# Reading an Antibody Interface on a PqqD Family Chaperone, One Substitution at a Time

This site poses a mixed chemical problem. The target offers an oily surface of leucine, proline, phenylalanine and tyrosine, but glutamates and glutamines run through and around it. A binder must bury nonpolar side chains against the first without placing the wrong charge beside the second. The target is an HPr-rel-A system PqqD family peptide chaperone from unclassified Comamonadaceae, and the binder is an antibody Fv, a heavy and a light variable domain.

Every structure and every binding outcome here is computed; plausible as they may be, none has been measured.

Target sequence: MTVLAELRYRVRPVCRLQWEFWNDEYVVFEEASGQTHQLDPLHAFVLQLLSEEAQTSSAVLQAVSEPQFAPDVLHLKAQLKTIFTEFEAAGLLESVAP

Starting antibody: VH: EVQLVESGAEVKKPGASVKVSCKASGYNFILDNIHWVRQAPGQRLEWMGWIRAYSGEAKYSQKFQDRVTITRDTSASTAYMELSSLRSEDTAIYYCARPRPVDSRDDDDNRIYYKMYWGQGTLVTVSS VL: QSALTQPASVSGSPGQSITISCTGTSSDIGGYNYVSWFQQHPGKAPKLMLYDVSRADSGVSSRFSGSKSGNTASLTISGLQAEDEADYYCSSFTSSGTVVFGGGTKLTVL

A model of the two together, with the target as the first chain:
């Protein structure tokens, strides 16, 4: 039996985010590290969503695809995996046990 | 509190265009999907289209797709609906609405529930 | 783009129960649990009564209940009161990411 328990992720509570919007781009300043991130719309959506509540990657996929069946779900799923990896590497996310 | 506030009533002549605004407050706008629905006097509700705030991607009903443009300005937390080539039958109340996920995962089924919030409506009158 | 099918009118006496049907297809009501019901009094904006088939909006009387079976959703109003006299609309999301509304049902309380 192979059981894949999906981790939930959230923006680390210590990361306080200050958002600015510039010409179809999103800029976020993270106060604890002093880092500034420039995000495309999908990255911005994911980070905002995970700053509100811990979510599994499947739940994020549903929210991005809502309320429709995205025609290229595999491509979108791969994009989200990359985004999660990038945010983890930047120290913005933490996992939460099920 | 979540609020949608629409722009004021408009009077237009046939052939003109109208642009109605819908300002959202009390929540993070980039998570929004904003829908536009109209109702002519004595008629049913008609869905016109929607926009994803974070991407600006819009979808339209087939009836309106040649005359309607839905846009948004994320810095102003505002969505817009523009209807062109107006005719007298476009006289209607135009509503914006937002289906929002509600915090309702109370039985651990992971289902996302959606609640529709409405603006107050904008009367557009088209007369010669 | 197809409208959901509702009866044009229903009527009942104070204290009775009535049911308003809303029929679609497997591409909307049958495939999803995104059915909403709206009450509209003359000259007023629609008011959300039920969402997600059966969930009552805040402050909506428990006299309003909803269900679905197959491609048909139902709104039931028990203990009819004079103020329930209004137009009632159903809506659903579709598989193409759009929204469809029913044609509306005029409820008369006799």
């Amino acid at each position: 039996m192979t059981v894949l328990a999906e981790l939930r992720y959230r923006v680390r509570p210590v990361c306080r985010l200050q958002w600015e919007f510039w010409n179809d781009e999103y800029v976020v300043f993270e106060e604890a590290s002093g880092q500034t991130h420039q995000l495309d719309p999908l990255h911005a959506f994911v980070l905002q969503l995970l700053s509100e509540e811990a979510q599994t990657s499947s739940a994020v996929l549903q929210a991005v695809s809502e309320p429709q069946f995205a025609p290229d779900v595999l491509h979108l799923k791969a994009q989200l995996k990359t985004i999660f990896t990038e945010f983890e590497a930047a120290g913005l996310l933490e996992s939460v046990a099920p | 509190e979540v609020q949608l506030v629409e722009s004021g009533a408009e009077v237009k002549k046939p052939g003109a265009s109208v642009k109605v605004s819908c300002k959202a407050s009390g929540y993070n706008f980039i998570l929004d999907n904003i829908h536009w629905v109209r109702q002519a006097p004595g008629q049913r509700l008609e869905w016109m289209g929607w926009i994803r705030a974070y991407s600006g991607e819009a979808k339209y009903s087939q009836k309106f797709q040649d005359r309607v443009t839905i846009t948004r300005d994320t810095s102003a937390s505002t969505a817009y609906m523009e209807l062109s080539s107006l005719r007298s039958e476009d006289t209607a109340i135009y509503y914006c609405a937002r289906p929002r996920p509600v915090d309702s995962r109370d039985d651990d089924d992971n289902r996302i529930y959606y609640k529709m919030y409405w603006g107050q409506g904008t009367l557009v009158t088209v007369s010669s | 783009q197809s409208a959901l099918t509702q009866p044009a009118s229903v009527s009942g006496s104070p204290g009775q129960s009535i049911t308003i049907s809303c029929t679609g297809t497997s591409s909307d009501i049958g495939g999803y649990n995104y059915v909403s019901w709206f009450q509209q009094h003359p000259g007023k904006a629609p008011k959300l009564m039920l969402y997600d088939v059966s969930r009552a909006d805040s402050g909506v009387s428990s006299r309003f209940s909803g269900s679905k079976s197959g491609n048909t959703a139902s709104l039931t109003i028990s203990g009819l009161q004079a103020e329930d006299e209004a137009d009632y609309y159903c809506s659903s999301f579709t598989s193409s990411g759009t929204v469809v509304f029913g044609g509306g049902t005029k409820l008369t309380v006799l």

Residues are numbered sequentially along each chain, not by an antibody scheme. In the starting model, heavy Ile30, Leu31 and Tyr54 cover the oily surface around the target's Tyr26, Ala44, Phe45 and Leu49. Heavy Arg52 and Arg105 add hydrogen bonds, while the light chain contributes mainly Phe93, against the target's Pro67. Each candidate below is compared with the template, meaning the best design so far.

## Heavy Arg52Met, heavy Arg105Asn, light Phe93Trp

In the template, the side chain of heavy Arg52 hydrogen-bonds to the backbone of the target's Val64, heavy Arg105 hydrogen-bonds to Gln55, and light Phe93 rests on Pro67. Do these three substitutions together improve binding to the target?

No, they are predicted to make it far worse, and the template stays as it is. The model no longer places the complex with confidence, so no new contacts can be read. Methionine cannot replace arginine's hydrogen bond, which may contribute, but the three changes cannot be separated.

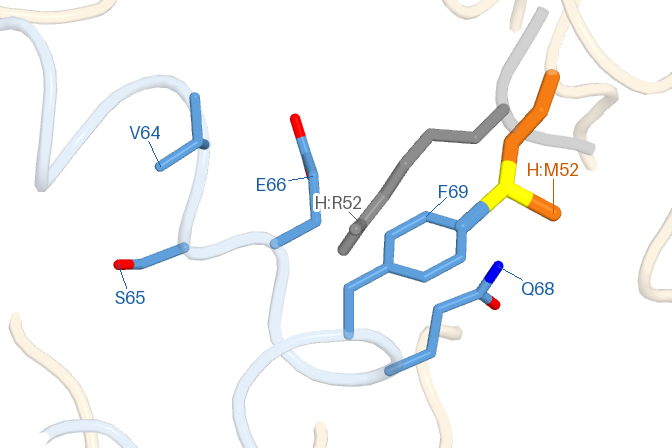
Heavy Arg52Met near the target's Val64, Ser65, Glu66, Gln68 and Phe69, with the old side chain in gray, the new one in orange and the target's residues in blue. These views use one predicted model apiece and draw its polar contacts as dashes; a bond that most other predictions lack is treated as absent in the text.

## Heavy Tyr54Lys

Heavy Tyr54, in CDR-H2, lies against the target's Pro41, Leu42 and Phe45, and its backbone hydrogen-bonds to Tyr26. Is binding better after Tyr54Lys, or not?

Not: the prediction is far worse, and the template is kept. The candidate has no reliable modelled pose. A likely reason is that lysine brings a charge and no aromatic ring to a largely nonpolar patch.

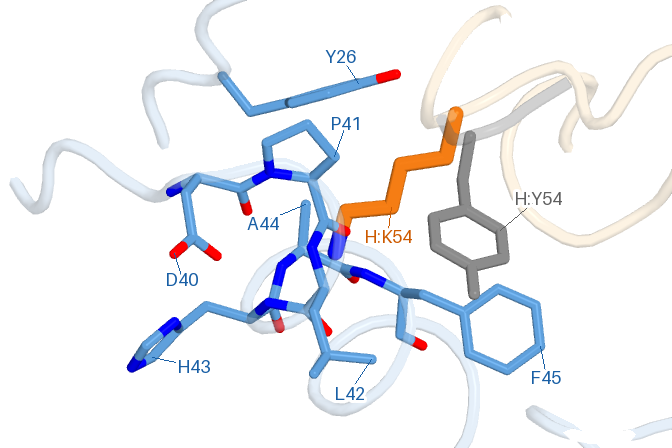
Heavy Tyr54Lys laid onto the earlier design's pose, near the target's Tyr26, Pro41, Leu42 and Phe45.

## Heavy Asn28Ser

Heavy Asn28, in CDR-H1, both hydrogen-bonds to and leans on the target's Gln48. I'm planning to introduce Asn28Ser. What happens to binding?

Binding is predicted to increase, and Ser28 is carried forward into the template. The smaller serine still touches Gln48 but gives up the hydrogen bond, while heavy Glu57 now rests on the target's Phe69. The contacts do not clearly explain the gain; they suggest only that the lost hydrogen bond is not essential.

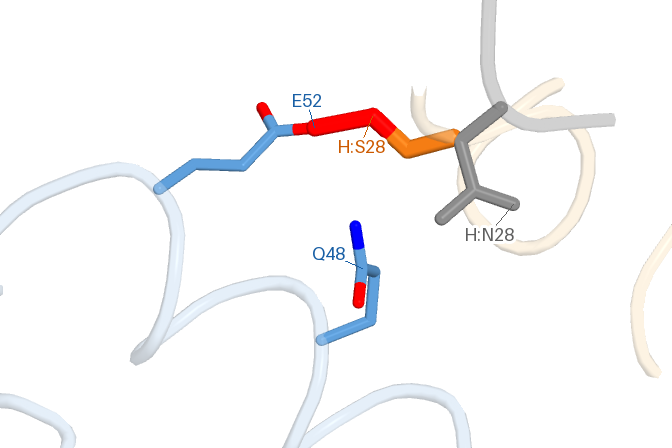
Heavy Asn28Ser near the target's Gln48 and Glu52.

## Heavy Pro99Tyr, light Gly97Lys, light Thr98Tyr

None of these positions does much at the interface. Heavy Pro99 and light Thr98 have no steady target contact, and light Gly97 only grazes Gln68. Is it correct to say that the candidate with all three substitutions outperforms the template in binding the target?

Correct; it is predicted to outperform it, and all three changes are carried forward. Yet the new residues touch little: Lys97 brushes Pro67 and Ala70, and the two tyrosines have no steady contact. The whole pose shifts instead. Heavy Pro101 settles on Leu49 and the side chain of heavy Tyr114 hydrogen-bonds to the backbone of Ala63, while Arg52 loses its bond to Val64. The gain may come from this rearrangement, but no single substitution can claim it.

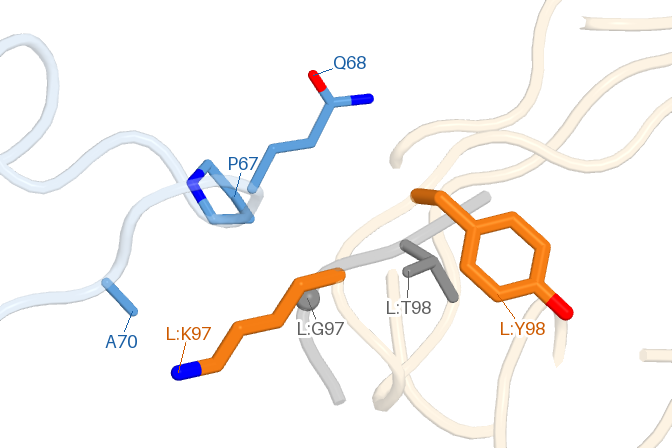
Light Gly97Lys and Thr98Tyr near the target's Pro67, Gln68 and Ala70.

## Heavy Tyr54Met

Heavy Tyr54 now covers the target's Pro41 and Phe45, with its backbone still hydrogen-bonded to Tyr26. How would Tyr54Met change the binder's engagement with the target?

It is predicted to weaken engagement severely, so the tyrosine stays. Again the model finds no dependable pose. Methionine is nonpolar, so oiliness alone seems insufficient here; what it shares with the earlier lysine is the missing aromatic ring.

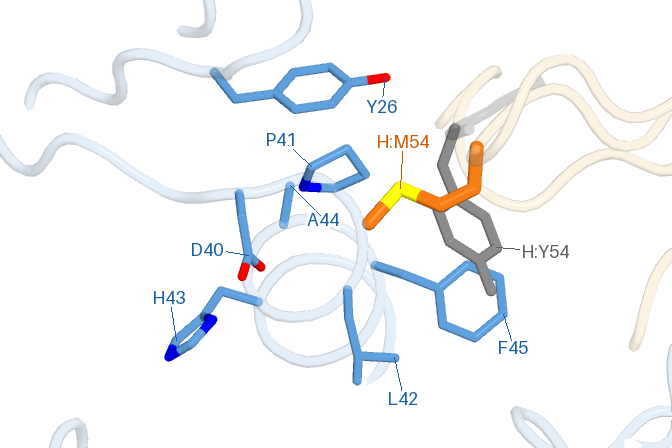
Heavy Tyr54Met laid onto the earlier design's pose, near the target's Tyr26, Pro41, Leu42 and Phe45.

## Heavy Trp50Val, heavy Ile112Tyr, light Phe93Leu

Heavy Trp50 just reaches the target's Gln68. Heavy Ile112 sits on Leu49, Gln55, Ala59 and Ala63, with a backbone hydrogen bond to Gln62, and light Phe93 lies on Pro67 and Gln68. Do these three substitutions improve binding to the target?

No, the predicted effect is roughly neutral, and the template is unchanged. The contacts barely move. Val50 skims Gln68 and Phe69, Tyr112 keeps every contact of the isoleucine, and Leu93 keeps both of its neighbors. That continuity fits the flat result, though opposing effects could also cancel.

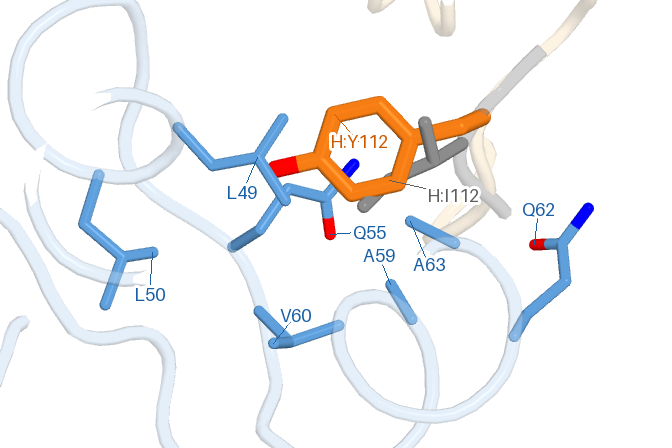
Heavy Ile112Tyr near the target's Leu49, Gln55, Ala59, Gln62 and Ala63.

## Light Tyr34Ile, light Ser96Asn

Light Tyr34, in CDR-L1, skims the target's Gln62 and Pro67, and light Ser96, in CDR-L3, has no steady contact. Is binding better after this pair of substitutions, or not?

Better, yes, according to the prediction, and both changes are carried forward. Ile34 makes no steady contact and Asn96 only grazes Gln68, but the heavy chain gains polar contacts. The side chains of Trp50, Arg52 and Lys59 hydrogen-bond to Gln68, the backbone of Val64 and the backbone of Gln68, respectively. Light Phe93 lets go of Pro67. The added hydrogen bonds may account for the gain, though the pair cannot be split.

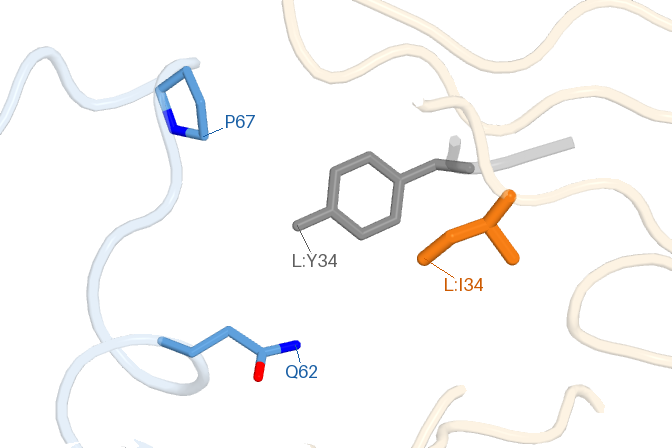
Light Tyr34Ile near the target's Gln62 and Pro67.

## Heavy Leu31Asp

Heavy Leu31, in CDR-H1, is buried against the target's Phe45, Gln48, Leu49 and Glu52. I'm planning to introduce Leu31Asp. What happens to binding?

Binding is predicted to decrease sharply, and Leu31 remains in the template. No trustworthy pose emerges. The chemistry offers a likely reason: aspartate puts a negative charge where a nonpolar side chain meets Phe45 and Leu49, close to the target's own Glu52.

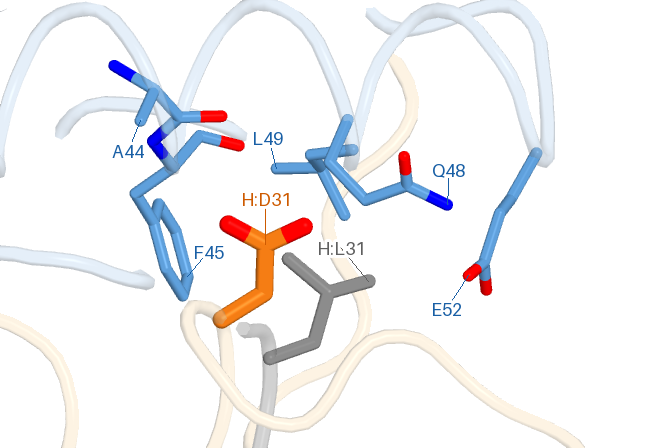
Heavy Leu31Asp laid onto the earlier design's pose, near the target's Ala44, Phe45, Gln48, Leu49 and Glu52.

## Heavy Arg100Ser

Heavy Arg100, in CDR-H3, forms a salt bridge with the target's Glu52. Is it correct to say that the Arg100Ser candidate outperforms the template in binding the target?

Incorrect; it is predicted to underperform, and Arg100 is kept. Ser100 has no steady contact. Heavy Ile112 and Tyr114 pick up contacts with Ala63, and Ile112 adds a backbone hydrogen bond to Gln62, but the hydrogen bonds of Trp50 and Lys59 to Gln68 disappear. Serine carries no charge to pair with Glu52, which probably explains much of the loss.

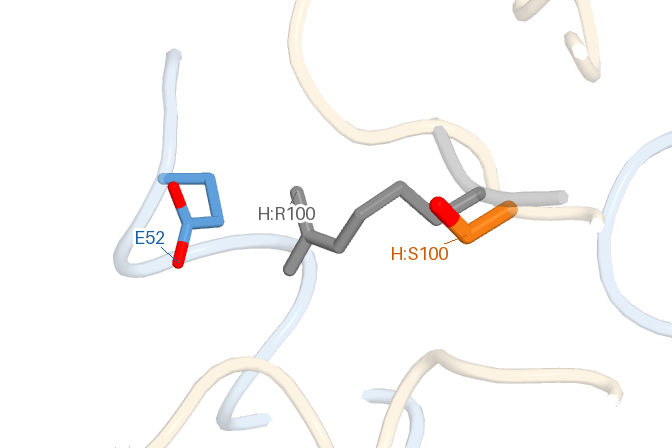
Heavy Arg100Ser near the target's Glu52.

## Heavy Ser28Asp, light Lys97Gly

Heavy Ser28 leans on the target's Gln48, and light Lys97 just touches Gln68. How would this pair of substitutions change the binder's engagement with the target?

It is predicted to weaken engagement greatly, and the template keeps both residues. The pose cannot be modelled with confidence. Aspartate adds negative charge in the neighborhood of Glu52, a plausible source of trouble, but the loss of Lys97 is not ruled out.

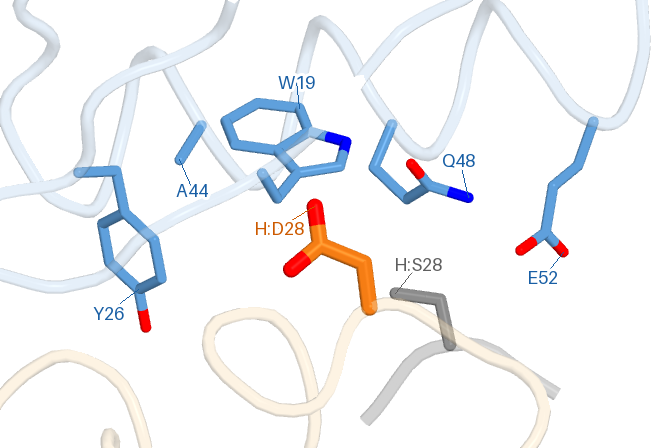
Heavy Ser28Asp laid onto the earlier design's pose, near the target's Trp19, Tyr26, Ala44, Gln48 and Glu52.

## Heavy Ser28Glu, heavy Ala53Phe

Heavy Ser28 still rests on the target's Gln48, and heavy Ala53, in CDR-H2, lightly touches Tyr26. Does this pair of substitutions improve binding to the target?

No, it is predicted to make binding worse, so neither change is adopted. Glu28 ends up near Glu52, a like charge, and Phe53 finds no steady contact. Neighboring Tyr54 loses its backbone hydrogen bond to Tyr26, although light Lys97 gains contact with Gln68. Charge repulsion at position 28 is a reasonable suspect, but Phe53 may share the blame.

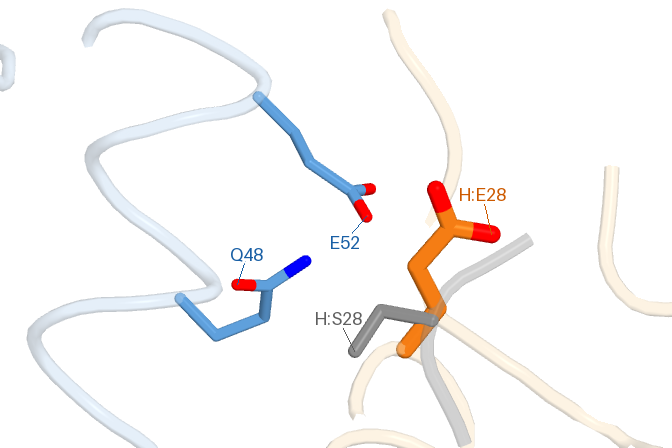
Heavy Ser28Glu near the target's Gln48 and Glu52.

## Heavy Tyr54Arg, heavy Asp109Pro, light Asn96Ser

Heavy Tyr54 covers the target's Pro41, Leu42 and Phe45 and keeps its backbone hydrogen bond to Tyr26. Heavy Asp109 has no steady contact, and light Asn96 only grazes Gln68. Is binding better after these three substitutions, or not?

Not; it is predicted to be far worse, and the template stands. No confident arrangement is found. Loss of the aromatic ring at position 54 would fit the earlier results there, but this candidate does not isolate it from the other two changes.

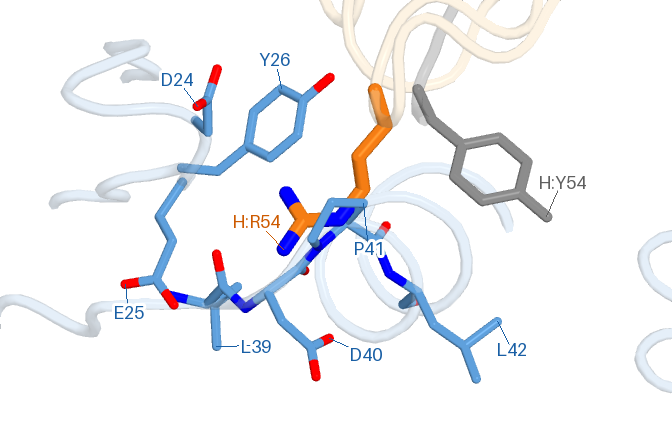
Heavy Tyr54Arg laid onto the earlier design's pose, near the target's Tyr26, Leu39, Pro41 and Leu42.

## Heavy Tyr54Leu, light Phe93Leu

Heavy Tyr54 has the same contacts as before, and light Phe93 no longer has a steady one. I'm planning to introduce both leucines. What happens to binding?

Binding is predicted to fall steeply, and both aromatic residues stay. The model gives no reliable pose. Leucine is nonpolar but not aromatic, so the result is consistent with a need for a ring at position 54, with the caveat that two positions change.

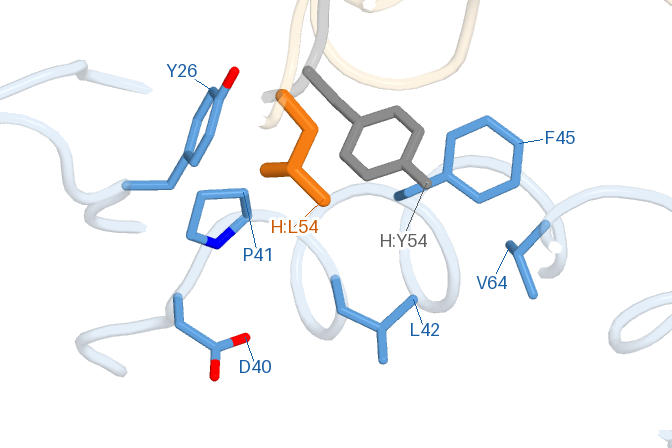
Heavy Tyr54Leu laid onto the earlier design's pose, near the target's Tyr26, Pro41, Leu42, Phe45 and Val64.

## Heavy Ser28Tyr, heavy Ser55Val, heavy Glu57Asp

Heavy Ser28 leans on the target's Gln48, heavy Ser55 barely meets Pro41, and heavy Glu57 rests on Phe69. Is it correct to say that the candidate with these three substitutions outperforms the template in binding the target?

Incorrect; it is predicted to underperform by a wide margin, and the template is retained. Tyr28 actually reaches more of the target: Trp19, Gln48 and Glu52, plus a hydrogen bond to Ser51. Asp57 stays on Phe69, while Val55 has no steady contact. Meanwhile, Leu31 loses Gln48 and Glu52. The larger tyrosine may disturb its neighbors, but the contacts do not fully explain so large a drop.

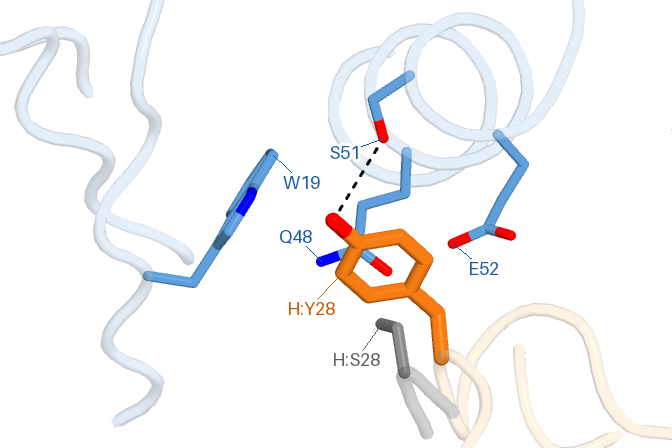
Heavy Ser28Tyr near the target's Trp19, Gln48, Ser51 and Glu52.

## Heavy Arg52Asn, heavy Asn110Lys, light Phe93Leu

Heavy Arg52 hydrogen-bonds through its side chain to the backbone of the target's Val64 and lies along Glu66 and Phe69. Heavy Asn110 grazes Glu6, Thr56 and Ala59, and light Phe93 has no steady contact. How would these three substitutions change the binder's engagement with the target?

They are predicted to weaken it drastically, and none is carried forward. There is no dependable pose to inspect. Asparagine is shorter than arginine and lacks its positive charge, which may matter beside Glu66, but the effect cannot be pinned to one position.

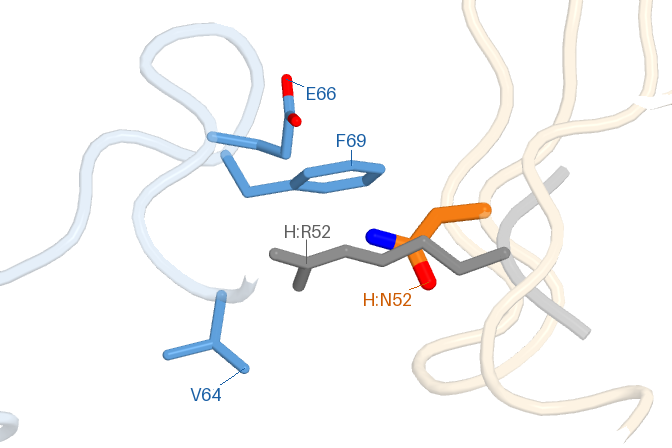
Heavy Arg52Asn laid onto the earlier design's pose, near the target's Val64, Glu66 and Phe69.

## Heavy Leu31Ile, heavy Arg52Ala

Heavy Leu31 is packed among the target's Phe45, Gln48, Leu49 and Glu52, and heavy Arg52 holds the contacts with Val64, Glu66 and Phe69 just described. Does this pair of substitutions improve binding to the target?

No, it is predicted to make binding far worse, and the template is unchanged. Ile31 keeps all its neighbors except Glu52, but Ala52 touches only Pro67. The pose shifts: Trp50 loses Glu66 and its hydrogen bond to Gln68, and Tyr54 loses its backbone bond to Tyr26. A new salt bridge from heavy Asp103 to Arg8 does not compensate. Alanine's lack of arginine's charge and reach is the likelier cause, though the pair leaves this open.

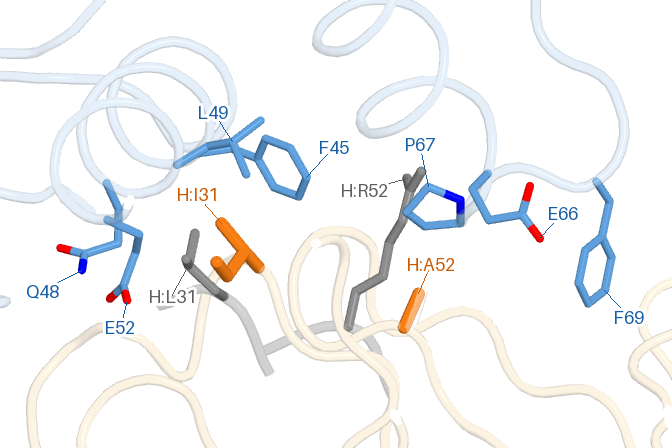
Heavy Leu31Ile and Arg52Ala near the target's Phe45, Gln48, Leu49, Glu52, Glu66, Pro67 and Phe69.

## The best design

The overall best is the template as it stood after light Tyr34Ile and Ser96Asn. It also carries heavy Asn28Ser and Pro99Tyr and light Gly97Lys and Thr98Tyr. It is predicted to bind far better than the starting antibody.

Final design: VH: EVQLVESGAEVKKPGASVKVSCKASGYSFILDNIHWVRQAPGQRLEWMGWIRAYSGEAKYSQKFQDRVTITRDTSASTAYMELSSLRSEDTAIYYCARYRPVDSRDDDDNRIYYKMYWGQGTLVTVSS VL: QSALTQPASVSGSPGQSITISCTGTSSDIGGYNIVSWFQQHPGKAPKLMLYDVSRADSGVSSRFSGSKSGNTASLTISGLQAEDEADYYCSSFTSNKYVVFGGGTKLTVL

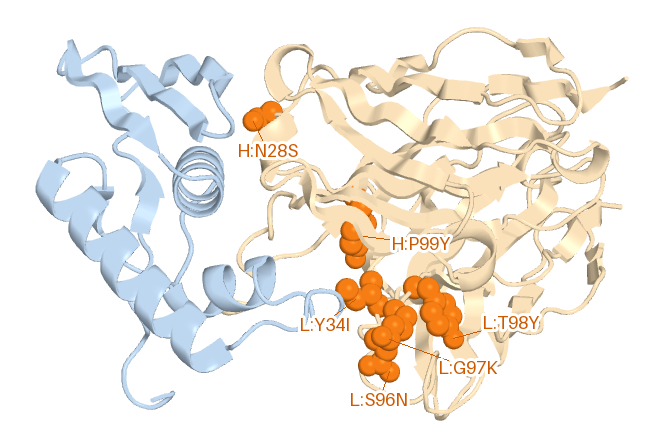
The whole final complex, with the target in pale blue, the binder in pale orange and the side chains that differ from the start shown as orange spheres.

## What this target wants from a binder

The predictions favor a heavy-chain-led interface. At heavy 54 they favor tyrosine, set against Pro41, Leu42 and Phe45: lysine and methionine each fail alone, and arginine and leucine fail in company. At heavy 31 they favor a nonpolar side chain over an acid; whether isoleucine could serve is unresolved.

Positive charge suits the target's glutamates. Heavy Arg100 pairs with Glu52, and its loss alone costs predicted binding. Heavy Arg52 also looks valuable, since every candidate that replaces it fares far worse, but always alongside other changes; one improved template even lacks its bond to Val64.

At heavy 28, small and uncharged serine is favored. Aspartate, glutamate and tyrosine all do worse there, each with partners. The light chain touches little in the final model, and its helpful changes may act indirectly.

The things to avoid, then, are new acids near Glu52, non-aromatic replacements at heavy 54, and the assumption that more contacts must mean better binding.